# Tuning a nanobody against a Desulfobacteraceae response regulator

The target was a putative two-component system response regulator from Desulfobacteraceae.

Target sequence: MKNSNNATILIVDDTKTNVDVLVHTLKGQYKLGVALNGKDAVRFATTHHPQLILLDIIMPEMDGFQVCRTLKANPETRGIPIIFITAMDNEIHRRKCIECGGADYITKPFVAAEIKQKIRHHITPA

Starting nanobody, numbered sequentially along the chain: QVQLVESGGGLVQAGGSLRLSCAASGSISGFYRMGWYRQAPGKQRELVAAIIGGSSPDYADSVKGRFTLSRDNAKNTVYLQMNSLKPEDTAVYYCNVEGFDDYWGQGTQVTVSS

Backbone model:
């Protein structure tokens, strides 16, 4: 019998349709939280301590790189693996992901198997 | 834990109005999705209306223009204003909060008589 892992994932994306796709893909397997902007993402990560964060890069006001740097600067949240979500898979963005302390990235459009596999690879056990 | 307290259901004549309330309590410091589903006898539960945070509400086609979902973020309370009620709106209405956990209210009966 596989263990029943109630691992928590915070989804950070300002686009409702992207959030809905991610929720549909992952619900039932994980406990999910949603932040629609960077400020809420920092607040929710700090108060709820999720085991993994899916983090969109392009967001108004506070982008995903700013969120990642903020969380990695805080000892209470720096241990949370962050997987970036990007529309562009290029060397500049990959380098920025690594420099911020991100664990991995996922490209759009979403492929459910890829999302699940990368989460399983990086998620911190409960 | 989040506890959901529903109110406002009841019996109303066709063409009438009702206002449902759902107050979320307990520790809900995160951002979450909150809304209403309904289930009529012999039918599957269907989405009525939902908000994620401060976003504009989404509505089922059957209630657009007649129902209005609003949220008081300071109180973590969601209101469903139901106008121009029809007998087809008769159902048990369930409040739902989706976040790190999925929470449902006990349901409130809405009965619209012709």
């Amino acid at each position: 019998m596989k263990n029943s892992n109630n691992a928590t994932i915070l989804i950070v994306d300002d686009t409702k349709t992207n959030v809905d796709v991610l929720v549909h893909t992952l619900k039932g397997q994980y406990k999910l939280g949603v932040a629609l902007n960077g400020k809420d993402a920092v607040r929710f990560a700090t108060t709820h301590h999720p085991q993994l964060i899916l983090l969109d890069i392009i967001m108004p006001e506070m982008d995903g790189f700013q969120v990642c740097r903020t969380l990695k600067a805080n000892p209470e949240t720096r241990g949370i693996p962050i997987i970036f979500i990007t529309a562009m898979d290029n060397e500049i963005h990959r380098r920025k992901c690594i420099e911020c302390g991100g664990a991995d990235y996922i490209t759009k459009p979403f492929v459910a198997a890829e999302i699940k596999q990368k989460i399983r690879h990086h998620i911190t056990p409960a | 834990q989040v506890q959901l307290v529903e109110s406002g259901g009841g019996l109303v004549q066709a063409g009438g109005s009702l206002r449902l309330s759902c107050a979320a309590s307990g520790s809900i410091s995160g951002f979450y999705r909150m809304g209403w589903y309904r289930q009529a006898p012999g039918k599957q539960r269907e989405l009525v209306a939902a908000i994620i945070g401060g976003s504009s509400p989404d509505y089922a086609d059957s209630v657009k223009g007649r129902f209005t979902l609003s949220r008081d973020n300071a109180k973590n309370t969601v209101y469903l204003q139901m106008n121009s009620l029809k007998p087809e709106d008769t159902a048990v209405y369930y409040c739902n909060v989706e976040g790190f956990d999925d929470y449902w209210g006990q349901g409130t009966q809405v009965t619209v008589s012709s």

All structures and binding outcomes here were computed, and none was measured.

## Round 1: Phe31Leu and Asp58Ser

The nanobody's Phe31, in CDR1, grazed target Val34, while Asp58 in CDR2 had no consistent contact. Replacing them with leucine and serine was predicted to be deleterious. The variant could not be placed reliably on the target, which such sparse contacts did little to explain.

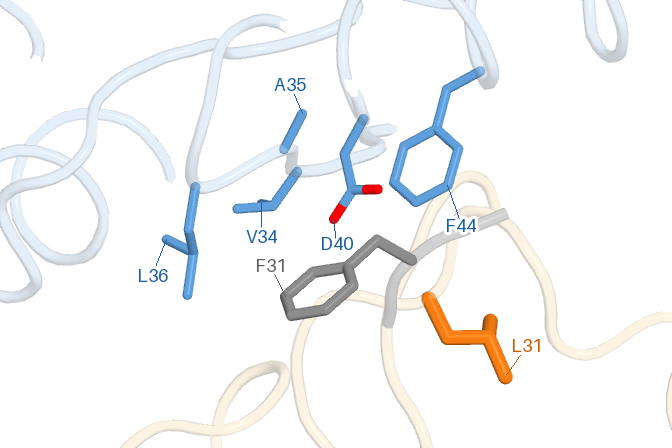
Phe31Leu overlaid on the earlier pose near target Val34 and Phe44, with the old side chain gray, the new one orange and target residues blue. These views use one predicted model apiece and draw its polar contacts as dashes; only those that persist from model to model count as bonds in the text.

## Round 2: Phe31Ala, Ser55Ala, Asp58Glu and Phe100Ile

Phe100 in CDR3 anchored the starting design against target Thr8, Leu10, Leu32, Gly33, His48 and Pro50. Phe31 and Ser55 brushed target Val34 and Lys16, respectively, and Asp58 had no partner. The prediction for the four substitutions was deleterious, with no dependable pose. Losing the anchoring ring was a plausible but unisolated cause.

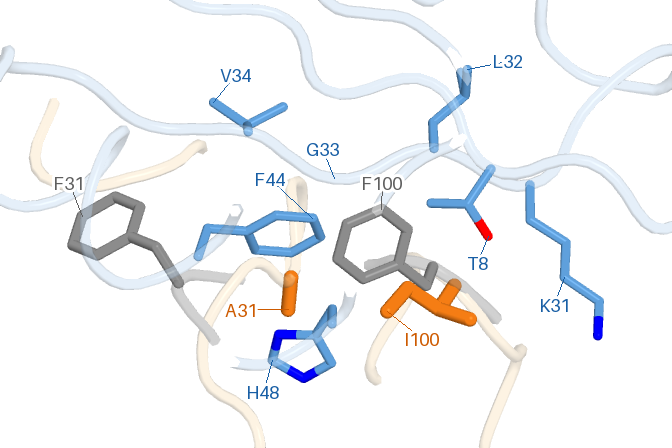
Phe100Ile and Phe31Ala with target Thr8, Leu32, Val34 and His48.

## Round 3: Gly30His, Arg33His, Met34Val and Ser56Arg

Of these four nanobody residues, only Gly30 reached the target, lightly touching Phe44. Together, the substitutions were predicted to be strongly beneficial, and all were carried forward.

His30 rested against target Phe44 and His48 and formed a backbone-to-backbone hydrogen bond with target Val34. Ser55 gained a hydrogen bond to target Asp20, and Phe100 reached target Ile9. The other three new residues made no lasting contact, so a ring filling space at position 30 was an attractive, though unproven, explanation.

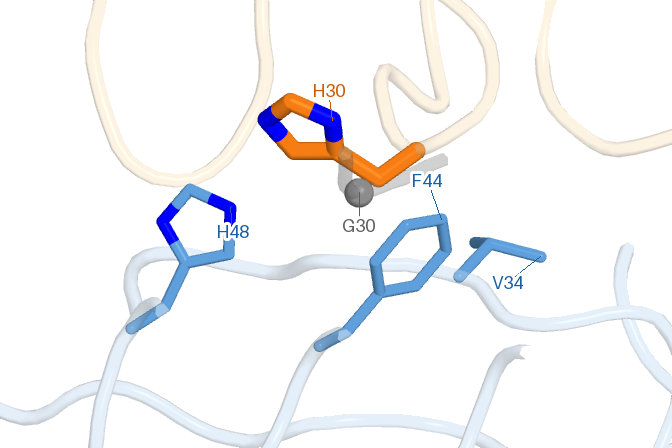
Gly30His beside target Val34, Phe44 and His48, with the old binder overlaid on the new pose.

## Round 4: Tyr32Asn

Tyr32 in CDR1 lay against target Val23, Lys27 and Leu32. Asparagine here was predicted to be strongly deleterious relative to the best design so far, and no convincing pose emerged. A short polar amide probably could not cover this largely nonpolar patch.

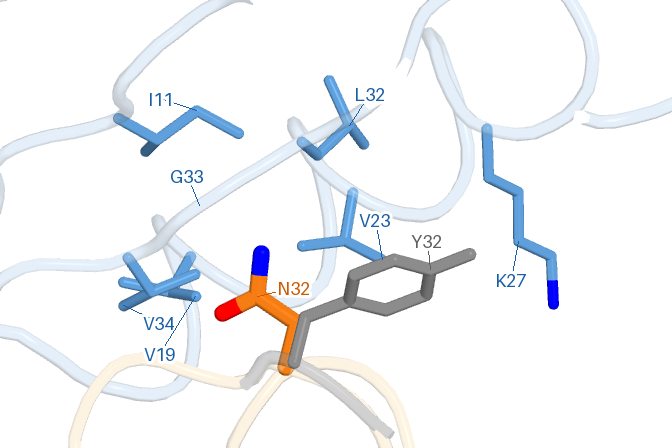
Tyr32Asn overlaid on the earlier pose near target Val23, Lys27 and Leu32.

## Round 5: His30Phe

His30 contacted target Phe44 and His48, with its backbone bonded to target Val34. Phenylalanine brought a large predicted benefit and was kept.

Phe30 preserved those interactions and added target Leu10 and Gly33, suggesting that a larger, more hydrophobic ring better suited this site between strands and helix. Nearby, Ser27 gained a hydrogen bond to target Arg43 and contact with Phe44. Phe100 picked up target Lys31 but lost Leu10 and a backbone bond to Leu32, while Tyr32 lost target Lys27.

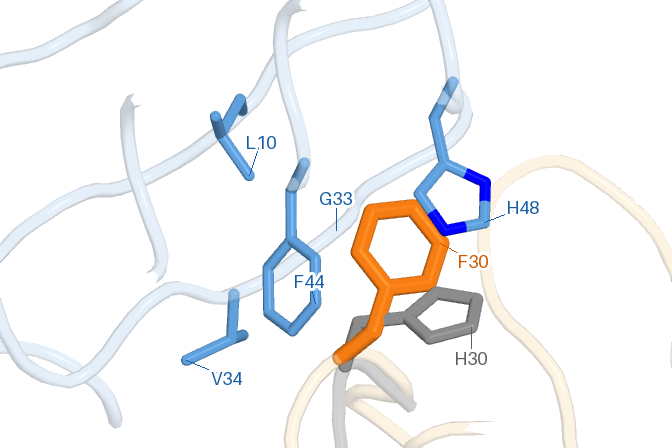
His30Phe among target Leu10, Gly33, Val34, Phe44 and His48.

## Round 6: Phe30Tyr, Tyr32Leu, Gly53Tyr and Gly54Ala

Phe30 occupied its site by target Phe44, and Tyr32 covered target Val23 and Leu32. In CDR2, Gly53 skimmed target Val19, Asp20 and Val23, while Gly54's backbone bonded to Asp20. This combination was predicted to be highly deleterious, leaving the pose uncertain. Side chains replacing the glycines may have crowded the target helix, but either CDR1 change could also have contributed.

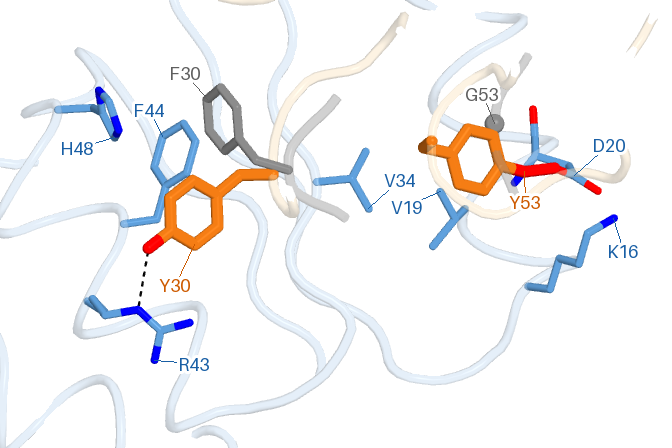
Phe30Tyr and Gly53Tyr with target Val19, Asp20, Phe44 and His48.

## Round 7: Phe30Arg

Phe30's ring sat among target Leu10, Gly33, Phe44 and His48. With arginine substituted, the prediction was strongly deleterious and no reliable complex was found. A flexible, charged side chain was probably costly to bury in this mostly hydrophobic site.

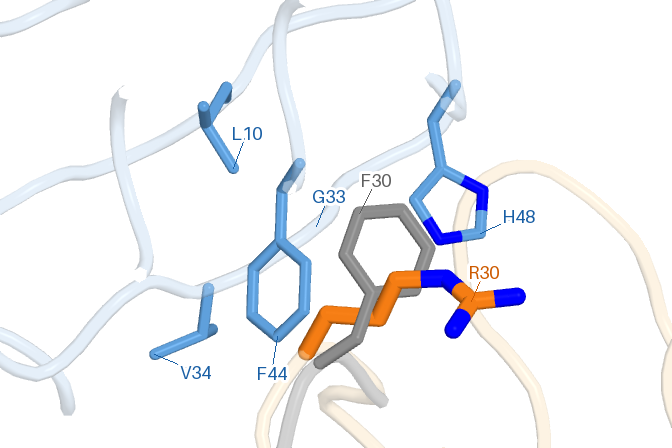
Phe30Arg overlaid on the earlier pose near target Leu10, Phe44 and His48.

## Round 8: Ser29Asn, Tyr32Met, Gly53Arg and Phe100Tyr

Ser29 lightly touched target Val34, Asp40 and Phe44, and Gly53 skimmed the helix around target Asp20. Tyr32 lay on target Val23 and Leu32, while Phe100 spanned the strands around target Thr8 and Gly33. Changing all four was predicted to be severely deleterious. The pose was unresolved, and no single substitution could be blamed.

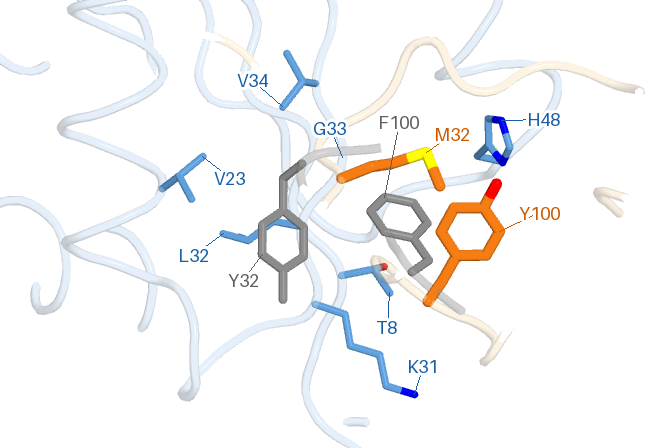
Phe100Tyr and Tyr32Met overlaid on the earlier pose near target Thr8, Val23, Leu32 and His48.

## Round 9: Phe30Leu

Phe30 bridged target Leu10 and Gly33 on the strands and Phe44 and His48 on a helix. Leucine in its place was predicted to be strongly deleterious.

Leu30 kept the backbone bond to target Val34 and most contacts but missed Leu10, and Ser27 lost its bond to target Arg43. Hydrophobicity alone seemed insufficient without the reach and flat face of a ring.

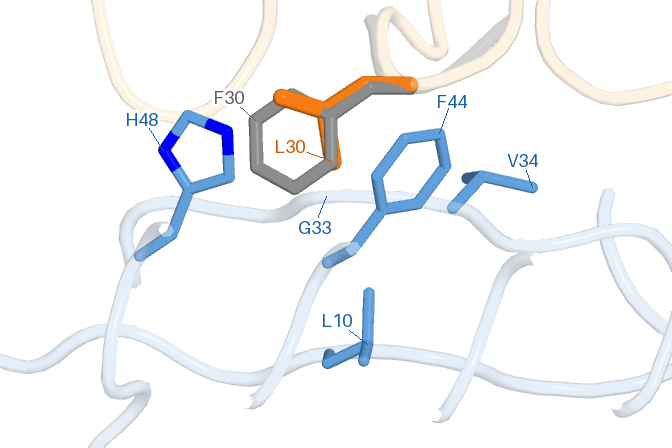
Phe30Leu with target Leu10, Gly33, Phe44 and His48.

## Round 10: Phe100Leu

Phe100 touched target Thr8, Ile9, Lys31, Leu32, Gly33, His48 and Pro50. The swap to leucine had a large, deleterious predicted effect.

Leu100 reached only target Gly33 and Phe44. Ser27 lost target Arg43 and Phe44, and Phe30 traded target Leu10 for Asp40. A new backbone bond between Gly99 and target Leu32 did not compensate. The broad ring had apparently helped seat CDR1 as well.

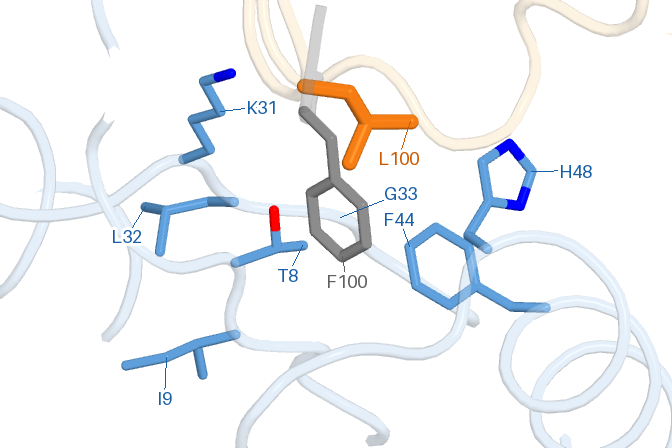
Phe100Leu with target Thr8, Gly33, Phe44 and His48.

## Round 11: Phe30Lys

Lysine replaced the Phe30 ring that lay between target Leu10 and Phe44. It was predicted to be highly deleterious and gave no trustworthy pose. As with arginine, a charged tip probably suited these nonpolar surroundings poorly.

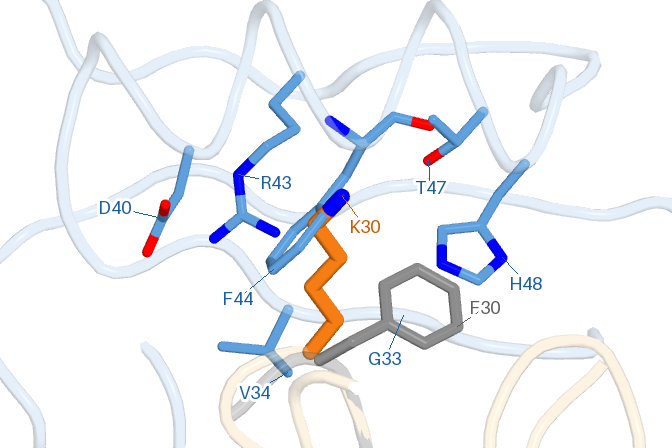
Phe30Lys overlaid on the earlier pose near target Asp40, Phe44 and His48.

## Round 12: His33Arg and Asp102Glu

Neither His33 in CDR1 nor Asp102 in CDR3 touched the target consistently. Restoring the original arginine at 33 and lengthening the acid at 102 was predicted to be beneficial, making this the best design so far.

Neither new residue made steady contact, although Tyr32 regained target Lys27. The effect may have come through loop shape, but the contacts did not establish a cause.

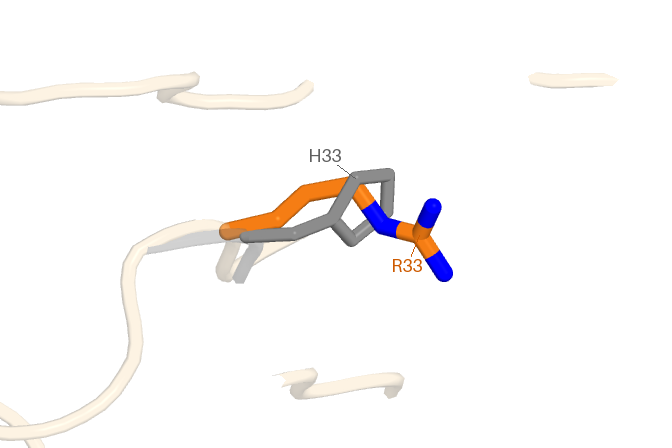
His33Arg, with no target residue close enough to be drawn.

## Round 13: Tyr32Phe

Tyr32 again rested on target Val23, Lys27 and Leu32. Removing its hydroxyl was predicted to be strongly deleterious.

The pose shifted, leaving Phe32 only grazing target Leu32. An aromatic ring alone was apparently not enough. The hydroxyl may have supplied useful reach or polarity, though no hydrogen bond from it to the target had been seen.

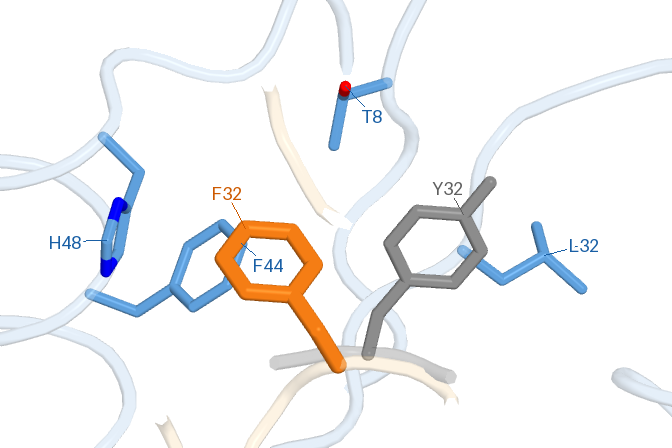
Tyr32Phe with target Thr8, Leu32, Phe44 and His48, the old binder overlaid on the new pose.

## Round 14: Phe30Trp, Tyr32His, Gly54Thr and Gly99Ser

Phe30 and Tyr32 occupied their patches around target Phe44 and Val23. Gly54's backbone bonded to target Asp20, and Gly99 brushed target Lys31 and Leu32. As a set, the substitutions were predicted to be severely deleterious.

Trp30 and Ser99 kept their predecessors' contacts, while His32 lost target Lys27. Thr54 added contact with target Lys16 and hydrogen bonds to its backbone and to Asp20. Extra bonds thus did not guarantee improvement, and the cause of the decline remained unclear.

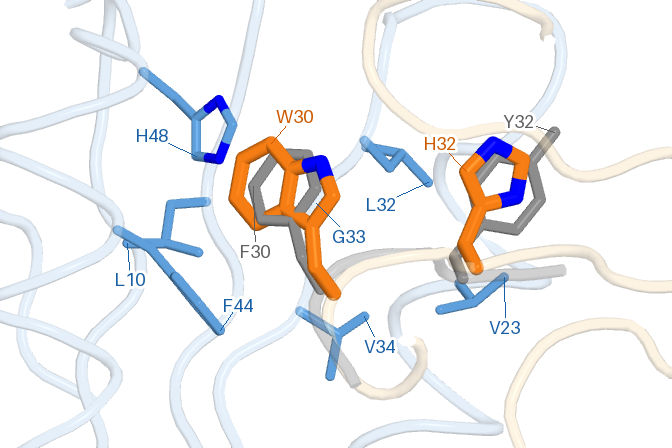
Phe30Trp and Tyr32His with target Leu10, Val23, Leu32 and Phe44.

## Round 15: Tyr32Trp

Tyr32 stretched across target Val23, Lys27 and Leu32. Tryptophan was predicted to be neutral, so tyrosine stayed.

Trp32 held the same contacts, and Phe100 regained its backbone bond to target Leu32. Tyrosine and tryptophan both pair a large aromatic surface with a polar group, which may explain why tryptophan was tolerated when phenylalanine and asparagine were not.

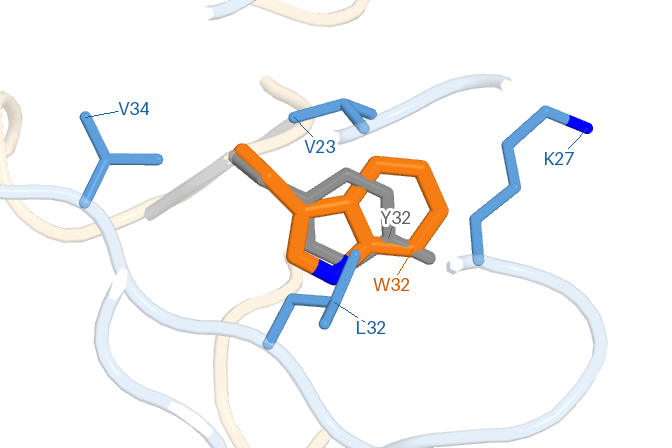
Tyr32Trp with target Val23, Lys27, Leu32 and Val34.

## Round 16: Ser55Arg

Ser55 in CDR2 formed a hydrogen bond to target Asp20. The predicted effect of arginine was strongly deleterious, with no settled pose. Although arginine can pair with aspartate, it was probably too long for a spot where serine already reached.

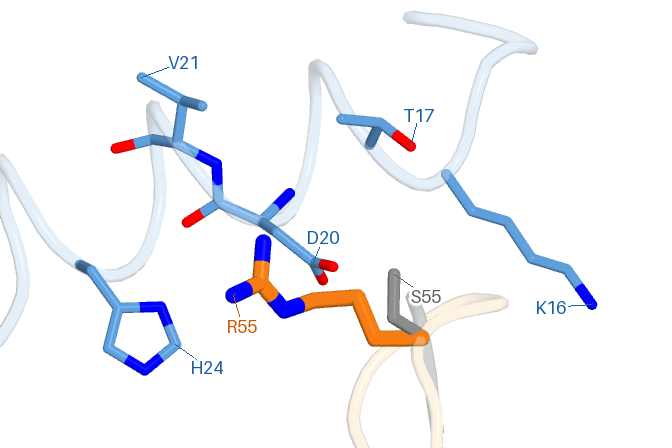
Ser55Arg overlaid on the earlier pose near target Lys16, Asp20 and His24.

## Round 17: Phe100Lys and Asp101Ser

Phe100 covered the target surface from Thr8 to Pro50, while Asp101 just reached target Lys31. The pair of substitutions was predicted to be highly deleterious and could not be placed reliably. Losing the ring fitted the lesson of round 10, though removing an acid near a target lysine may also have mattered.

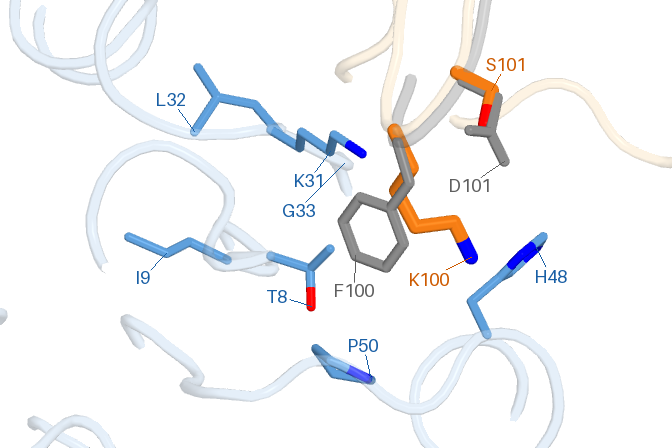
Phe100Lys and Asp101Ser overlaid on the earlier pose near target Thr8, Lys31 and Pro50.

## Round 18: Phe30Gly and Phe100Leu

Phe30 and Phe100 occupied adjoining sites, both touching target Gly33 and His48. Replacing both rings was predicted to be strongly deleterious, and no credible pose remained. This agreed with the single substitutions, in which neither position had tolerated even leucine.

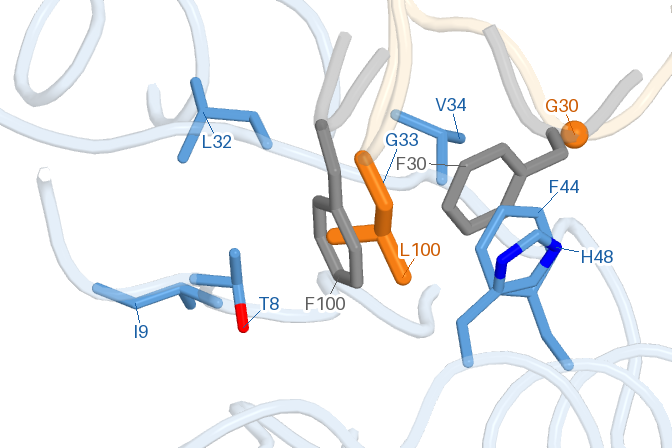
Phe100Leu and Phe30Gly with target Gly33, Phe44 and His48.

## Round 19: Ser27Lys, Gly54Ser, Ser55Arg and Asp101Lys

Ser27 bonded to target Arg43 and touched Phe44, Gly54 and Ser55 bonded to target Asp20, and Asp101 brushed target Lys31. The prediction was severely deleterious, with the pose undetermined. Ser55Arg had already fared badly alone, and the new lysines may have been repelled by target Arg43 and Lys31.

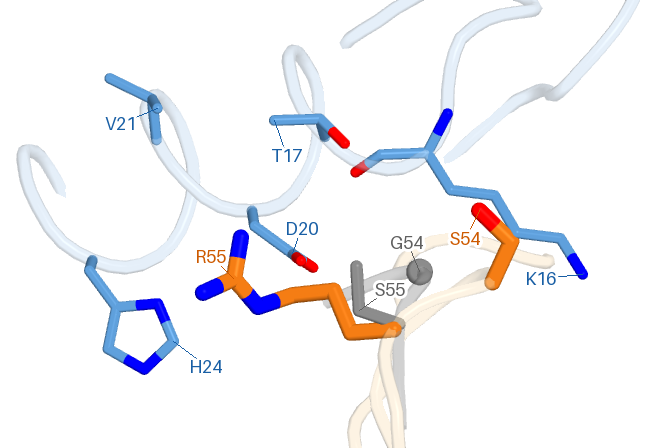
Ser55Arg and Gly54Ser overlaid on the earlier pose near target Lys16, Asp20 and His24.

## What this target wants from a binder

The best design overall came from round 12. It carried Gly30Phe, Met34Val, Ser56Arg and Asp102Glu, had a confidently modelled interface, and was predicted to be far better than the start.

Final sequence: QVQLVESGGGLVQAGGSLRLSCAASGSISFFYRVGWYRQAPGKQRELVAAIIGGSRPDYADSVKGRFTLSRDNAKNTVYLQMNSLKPEDTAVYYCNVEGFDEYWGQGTQVTVSS

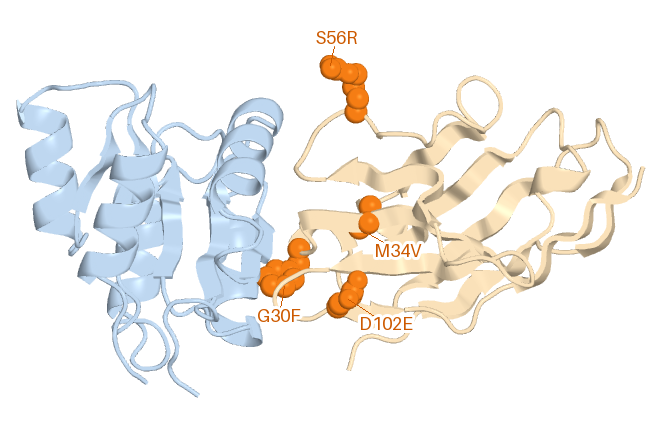
The final complex, with the target pale blue, the binder pale orange and side chains differing from the start as orange spheres.

The predictions favored three aromatic anchors on the nanobody. Phe30 fitted among target Leu10, Gly33, Phe44 and His48, with its backbone bonded to Val34. Phe100 covered the adjoining target strands and reached His48 and Pro50. Position 32 needed a large aromatic with a polar group, tyrosine or tryptophan, against target Val23, Lys27 and Leu32.

Around these anchors, the favored design used small residues for hydrogen bonds: Ser27 to target Arg43, and Ser55 and the Gly54 backbone to target Asp20. Its Ile52, never varied, rested on target His24 and Lys27.

The predictions disfavored leucine at 30 or 100, positive charge at 30, asparagine or phenylalanine at 32, and arginine at 55. Bulk at 53 and 54 also looked risky, although it was only tried alongside other substitutions.